Reshaping a minibinder against HypA

The target was the hydrogenase maturation factor HypA from Actinomycetes: MHELSLCTSVAEIVTRHAAGRHVVAVHLQVGQLRHVVPETLTFCWEIATRQTPLAEATLDIDHVPVRIECRTCQAHHILDTPLLHCPTCAGHDLHLVTGQELHVTSIEVDDTPTPPDHPAAQPQE

The starting design was an 81-residue minibinder: MSELARKIIRIYLSDMEDEVEIIARFLRERGGSSREFIDLKRRLRSLKREFEENGDVDYEEVMELKRSFNRLVYEILRALQ

In silico complex, binder last:
Amino acid sequence: MHELSLCTSVAEIVTRHAAGRHVVAVHLQVGQLRHVVPETLTFCWEIATRQTPLAEATLDIDHVPVRIECRTCQAHHILDTPLLHCPTCAGHDLHLVTGQELHVTSIEVDDTPTPPDHPAAQPQE
Amino acid sequence: MSELARKIIRIYLSDMEDEVEIIARFLRERGGSSREFIDLKRRLRSLKREFEENGDVDYEEVMELKRSFNRLVYEILRALQ
Repeated sequence: MHELSLCTSVAEIVTRHAAGRHVVAVHLQVGQLRHVVPETLTFCWEIATRQTPLAEATLDIDHVPVRIECRTCQAHHILDTPLLHCPTCAGHDLHLVTGQELHVTSIEVDDTPTPPDHPAAQPQE
Repeated sequence: MSELARKIIRIYLSDMEDEVEIIARFLRERGGSSREFIDLKRRLRSLKREFEENGDVDYEEVMELKRSFNRLVYEILRALQ
């Protein structure tokens, strides 16, 4: 995973999906397992969007907790630090349910301002 | 070593490789250097080799290295603001 490369890729994807609309915010899910320094994402986003239509769009980060499931006893645990054994039964058959996320979940756009009146449109195919 | 531990180790080794590239770019653009960065890169290369050769590596050592990379990134970014 690479924060600057991610932000560049997100900016490209968002620009295409916005289809010329003004983007107000981009929502990312970031799993707590990734241990990403929050300022790193904000800084990379500013670099990736500088001098583009996205320069004023905010990057809203949704932090997702680490959740594991023990397949032995079916317990679910929300963890600050990933454990390698089940806190309930001490088993090691663990499945990561959430906490590794790193993707765009949505974008917010606003209304396009009314364009100035103009006498000729020259649409291109 | 458990499957969960191996999955976490793979994620962190990949993340740290990307952080190396980011830090190196920032240092190059500013003409700066960092002895800590050189040391962290060496530790990362060593842990990657151990994991690739043995299929195993000290999980806590990988976790500590990831925390050290994160602290360095944070300090560099704050110094640039």

The binder's first helix lay against target L33, R34, P82, L84 and L94 and reached F43 and I47, while its third helix met H35, V37, E39, T40, F43 and L84. All structures and binding effects here are predictions, and none was measured. Each variant was compared with the baseline, the best design up to that point.

The first variant was D15L/Y74W. Binder D15, in the first helix, had formed a salt bridge with target R34, and Y74, in the third, had rested on target E39. Computed binding went down, and the variant could not be placed reliably. Leucine cannot pair with arginine's charge and tryptophan needs extra room, so either swap may have been responsible.

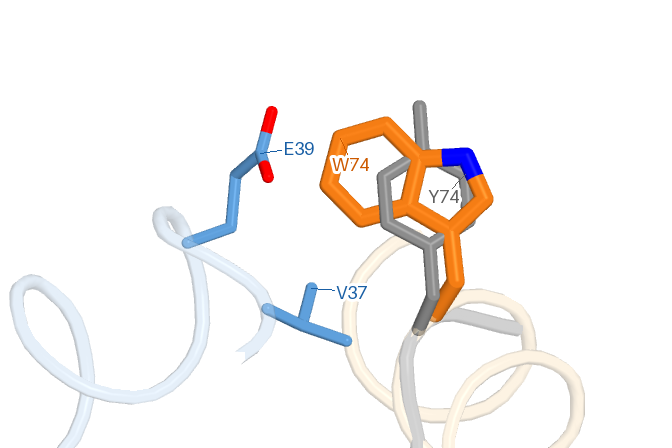
Y74W laid onto the baseline's pose near target V37 and E39, with the old side chain gray, the new one orange and target residues blue. These views use one predicted model apiece and draw its polar contacts as dashes; the text goes by what most predictions agree on, which may be fewer bonds.

Next came I9V/N70R. Binder I9 had no lasting target contact, while N70, in the third helix, touched target V37 and hydrogen-bonded to the backbone of H35. Computed binding went up, and both swaps entered the baseline. V9 stayed off the interface, but R70 formed a salt bridge with target E3. That charge pair plausibly outweighed the lost contacts of binder F26 with target F43 and binder V73 with target T40, though neither swap was tried alone.

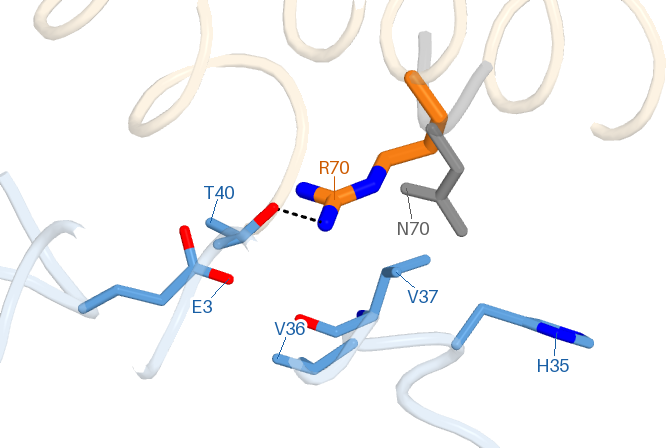
N70R with target E3, H35, V36, V37 and T40.

D18A trimmed a first-helix aspartate that only grazed target M1 and H2. Computed binding held steady, and the swap was not kept. The alanine settled against H2, and the lost carboxylate had apparently contributed little.

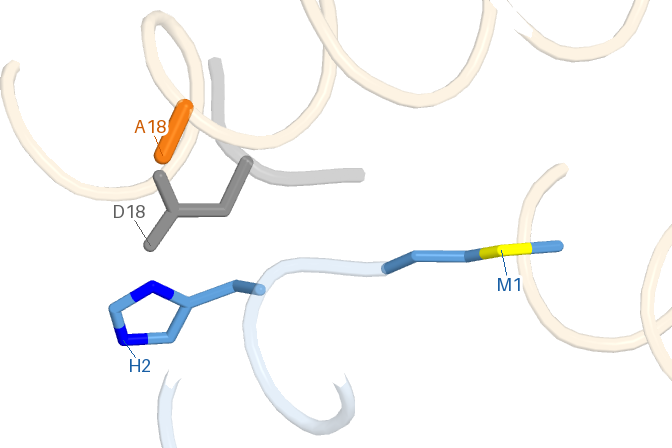
D18A beside target M1 and H2.

Y12K/R25G changed two first-helix residues. Binder Y12 lay against target L33 and H35, hydrogen-bonding to H35 and the L33 backbone, whereas R25 had no regular partner. Computed binding fell sharply, leaving no dependable pose. Lysine lacks a ring and would bring positive charge near target R34, while glycine tends to loosen a helix. Either could have contributed.

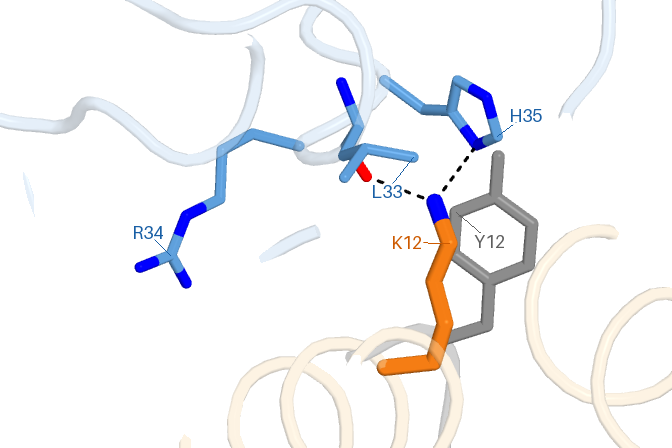
Y12K near target L33, R34 and H35.

I11Q replaced a first-helix isoleucine that leaned on target R34. This sent computed binding far down, and the placement became uncertain. The stem of an arginine offers a nonpolar surface, which a polar glutamine probably covers less well.

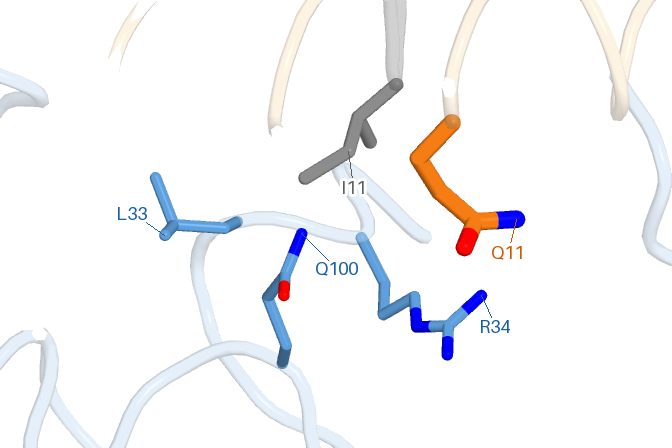
I11Q with target L33, R34 and Q100.

Y12H put a smaller ring in place of the tyrosine that packed and hydrogen-bonded at target L33 and H35. Computed binding rose, and the swap was carried forward. H12 lay against target H35, and the pose shifted. Binder L4 reached target I68, binder D15 hydrogen-bonded to target H2, and binder E19 met target M1. In exchange, binder A5 and Y59 left target L84, and binder L80 left target F43. A compact ring may have let the helix settle closer to the target's N-terminus.

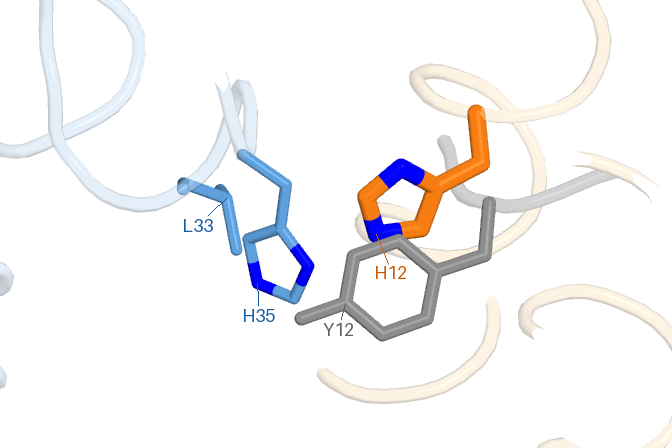
Y12H beside target L33 and H35.

V73I added a methyl group to a third-helix valine that now touched target L4. Computed binding dropped steeply. I73 held no consistent contact, and neighboring binder Y74 lost its packing and hydrogen bonds with target T40. The space may have been too tight for isoleucine, pushing this part of the helix away.

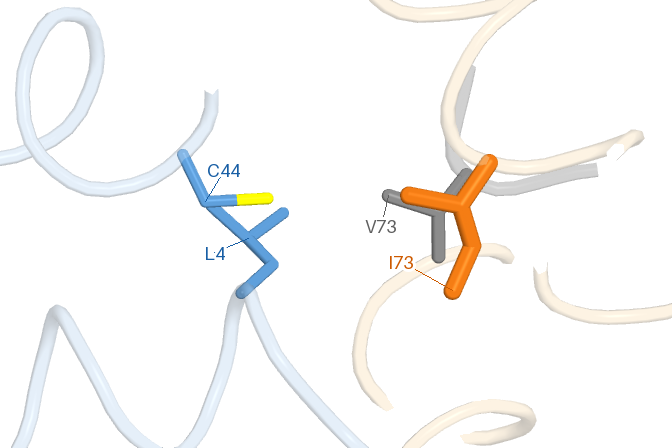
V73I with target L4 and C44.

In D15A/D18L, both swaps removed an acid from the first helix. Binder D15 had a salt bridge to target R34 and packed and hydrogen-bonded with H2, while D18 just brushed target S5. Computed binding went down heavily, with no trustworthy pose. Since D18A had been tolerated, losing D15 is the likelier cause, although a bulky leucine at 18 may also have interfered.

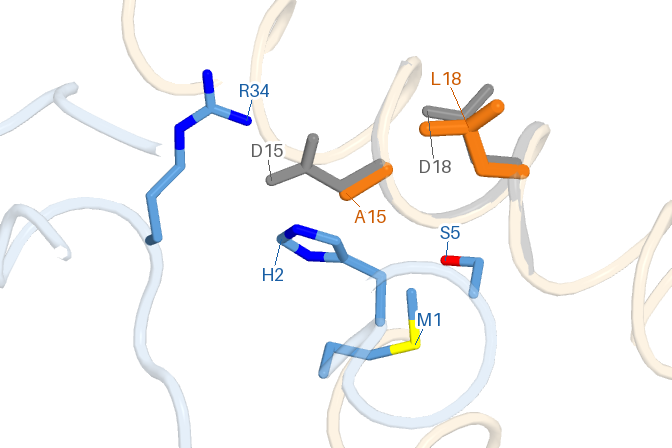
D15A/D18L laid onto the baseline's pose near target M1, H2, S5 and R34.

I22A shortened a first-helix side chain that pressed on target L4 and S5. Computed binding went up, making this the new baseline. A22 kept both partners, while binder E19 lost its contact with target M1. The contacts alone do not explain the gain, but alanine favors a helix and may fit more easily against the target's own helix.

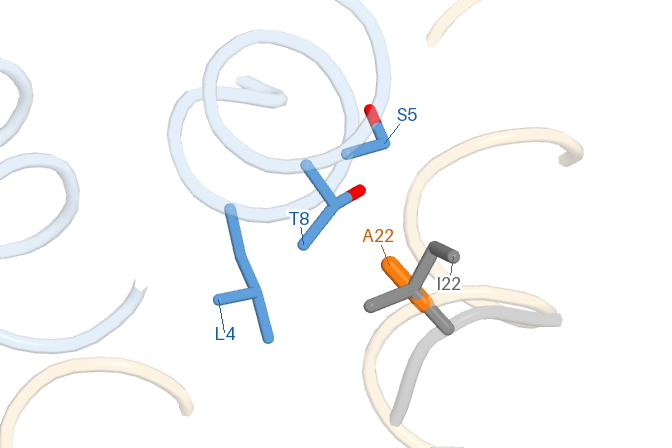
I22A facing target L4, S5 and T8.

The following variant was L4F/I11L. Binder L4, near the start of the first helix, touched target I68 and L94, and binder I11 touched target R34 and Q100. Computed binding was essentially unchanged, so the baseline stood. F4 extended its contacts to target L84 and L96, and L11 kept R34 while trading Q100 for L33. Binder S2 also reached target H92, and binder A5 and Y59 returned to L84. Unlike glutamine, leucine seemed to preserve the nonpolar character needed at position 11.

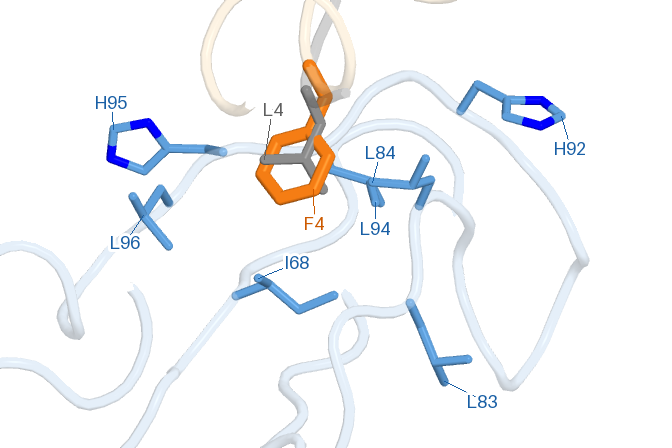
L4F, from L4F/I11L, among target I68, L83, L84, H92, L94, H95 and L96.

L4F was then tried alone, again replacing the leucine on target I68 and L94. Computed binding stayed level, and the swap was not adopted. The ring covered the same wider hydrophobic patch, with the same added contacts from binder S2, A5 and Y59. More contact did not by itself improve the prediction, and the comparison suggests that I11L had been roughly neutral too.

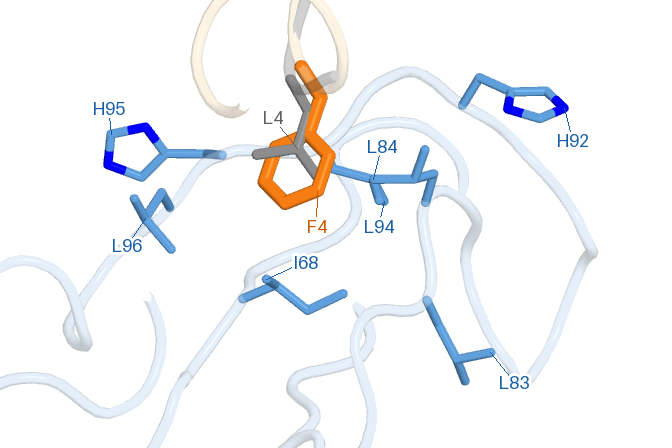
L4F alone, with target I68, L83, L84, H92, L94, H95 and L96.

E19K/Y59P altered both contacting helices. Binder E19 sat against target H2 and L4, hydrogen-bonding to S5 and to the backbone of E3, L4 and S5, though close to the like charge of E3. Binder Y59 rested on target P82. Computed binding plunged, and no convincing arrangement emerged. Lysine cannot accept hydrogen bonds as glutamate does, and proline could have disturbed the third helix.

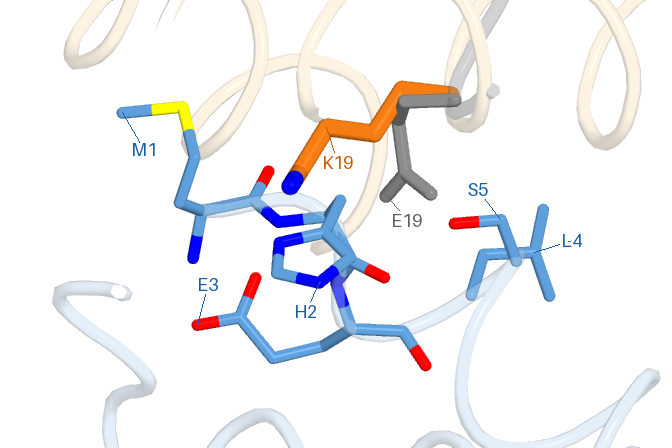
E19K laid onto the baseline's pose near target M1, H2, E3, L4 and S5.

E19R reversed the charge of that same glutamate, the one bonded to the backbone of target E3, L4 and S5, with no other swap. Computed binding again went far down, and the pose was left in doubt. A positive charge might seem a good partner for target E3. However, the first turn of a helix exposes backbone NH groups, and E19 probably capped them in a way that arginine cannot.

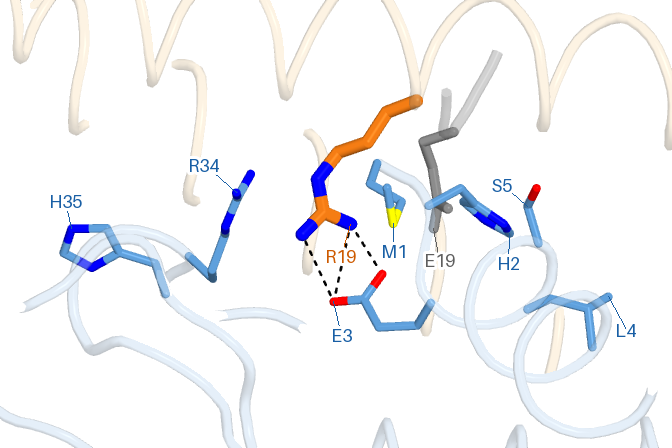
E19R near target M1, H2, E3, L4, S5, R34 and H35.

I8L/E19G exchanged the first-helix isoleucine on target L33 and P82 for its isomer and removed the capping side chain. The result was a large fall in computed binding. L8 kept both partners, but G19 only skimmed target M1, H2 and S5. Binder K66 moved from target M1 to H35, binder V73 met M1, and binder Q81 met F43. Binder R25 lost a salt bridge with target E12, and binder Y59 left P82. I8L was not isolated, but the missing cap would fit every swap tried at position 19.

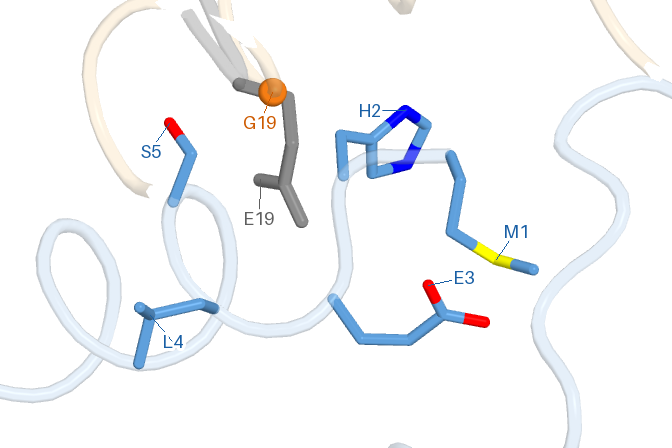
E19G with target M1, H2, E3, L4 and S5.

I23L changed a first-helix residue at the fringe of target L4. Computed binding barely moved, and the baseline was retained. L23 made fuller contact with target L4, and binder E19 regained target M1, suggesting that this edge accepts either isomer.

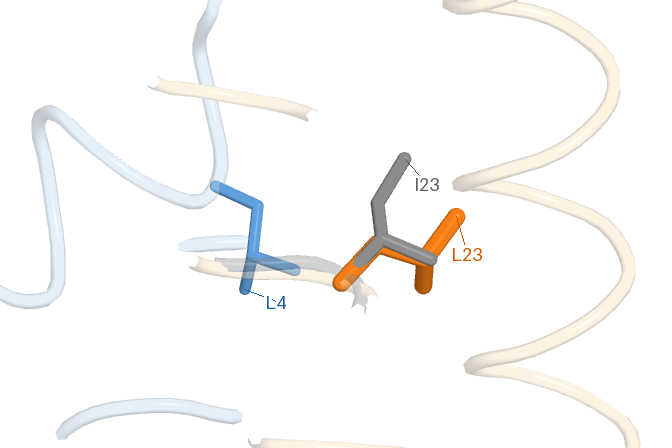
I23L beside target L4.

L4F/K66M combined the phenylalanine swap, where leucine touched target I68 and L94, with a change to the third-helix lysine lying on target M1. Computed binding went up, and both swaps were kept. F4 again added target L84 and L96, binder A5 regained L84, and M66 packed against target M1 and H35. Methionine offers a long, flexible chain without the cost of burying a charge. Because L4F alone had been neutral, the gain probably required K66M, either by itself or together with F4.

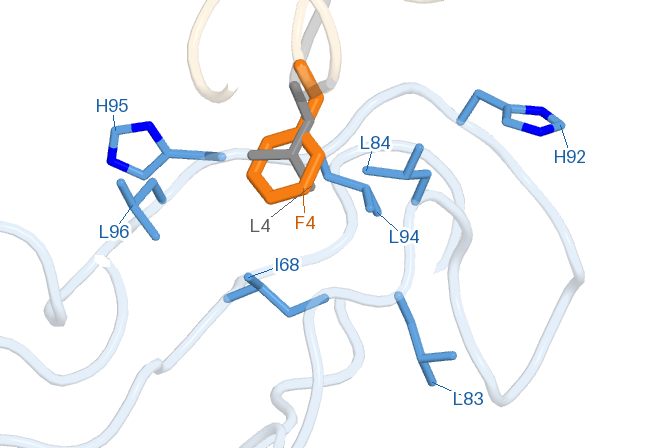
L4F, from L4F/K66M, among target I68, L83, L84, H92, L94, H95 and L96.

That variant, carrying L4F/I9V/Y12H/I22A/K66M/N70R, was the best overall, with a confidently modelled interface and computed binding far above that of the start. Its sequence was: MSEFARKIVRIHLSDMEDEVEAIARFLRERGGSSREFIDLKRRLRSLKREFEENGDVDYEEVMELMRSFRRLVYEILRALQ

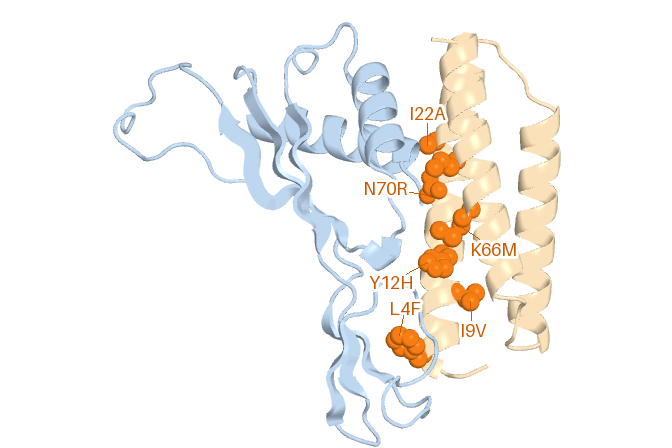
The final complex, with the target pale blue, the binder pale orange and side chains that differ from the start as orange spheres.

Against HypA, the predictions favor a binder that engages the target's N-terminus while covering the nonpolar surfaces nearby. The clearest preference is for glutamate at binder position 19, capping the backbone of target E3 to S5. Aspartate at 15 and arginine at 70 appear to suit target R34 and E3, respectively. Position 11 favors an aliphatic side chain against target R34, position 12 a compact histidine near target L33, and position 22 a small alanine against target L4 and S5.

Leucine or phenylalanine at binder position 4 covers the patch around target I68 and L94, and methionine at 66, tried only with F4, suits target M1 and H35. In the final model, binder Y74 and L77 hold the target helix running from T40 to I47. The predictions argue against a basic residue or glycine at 19, glutamine at 11, enlarging V73 to isoleucine and, less certainly, giving up the acid at 15.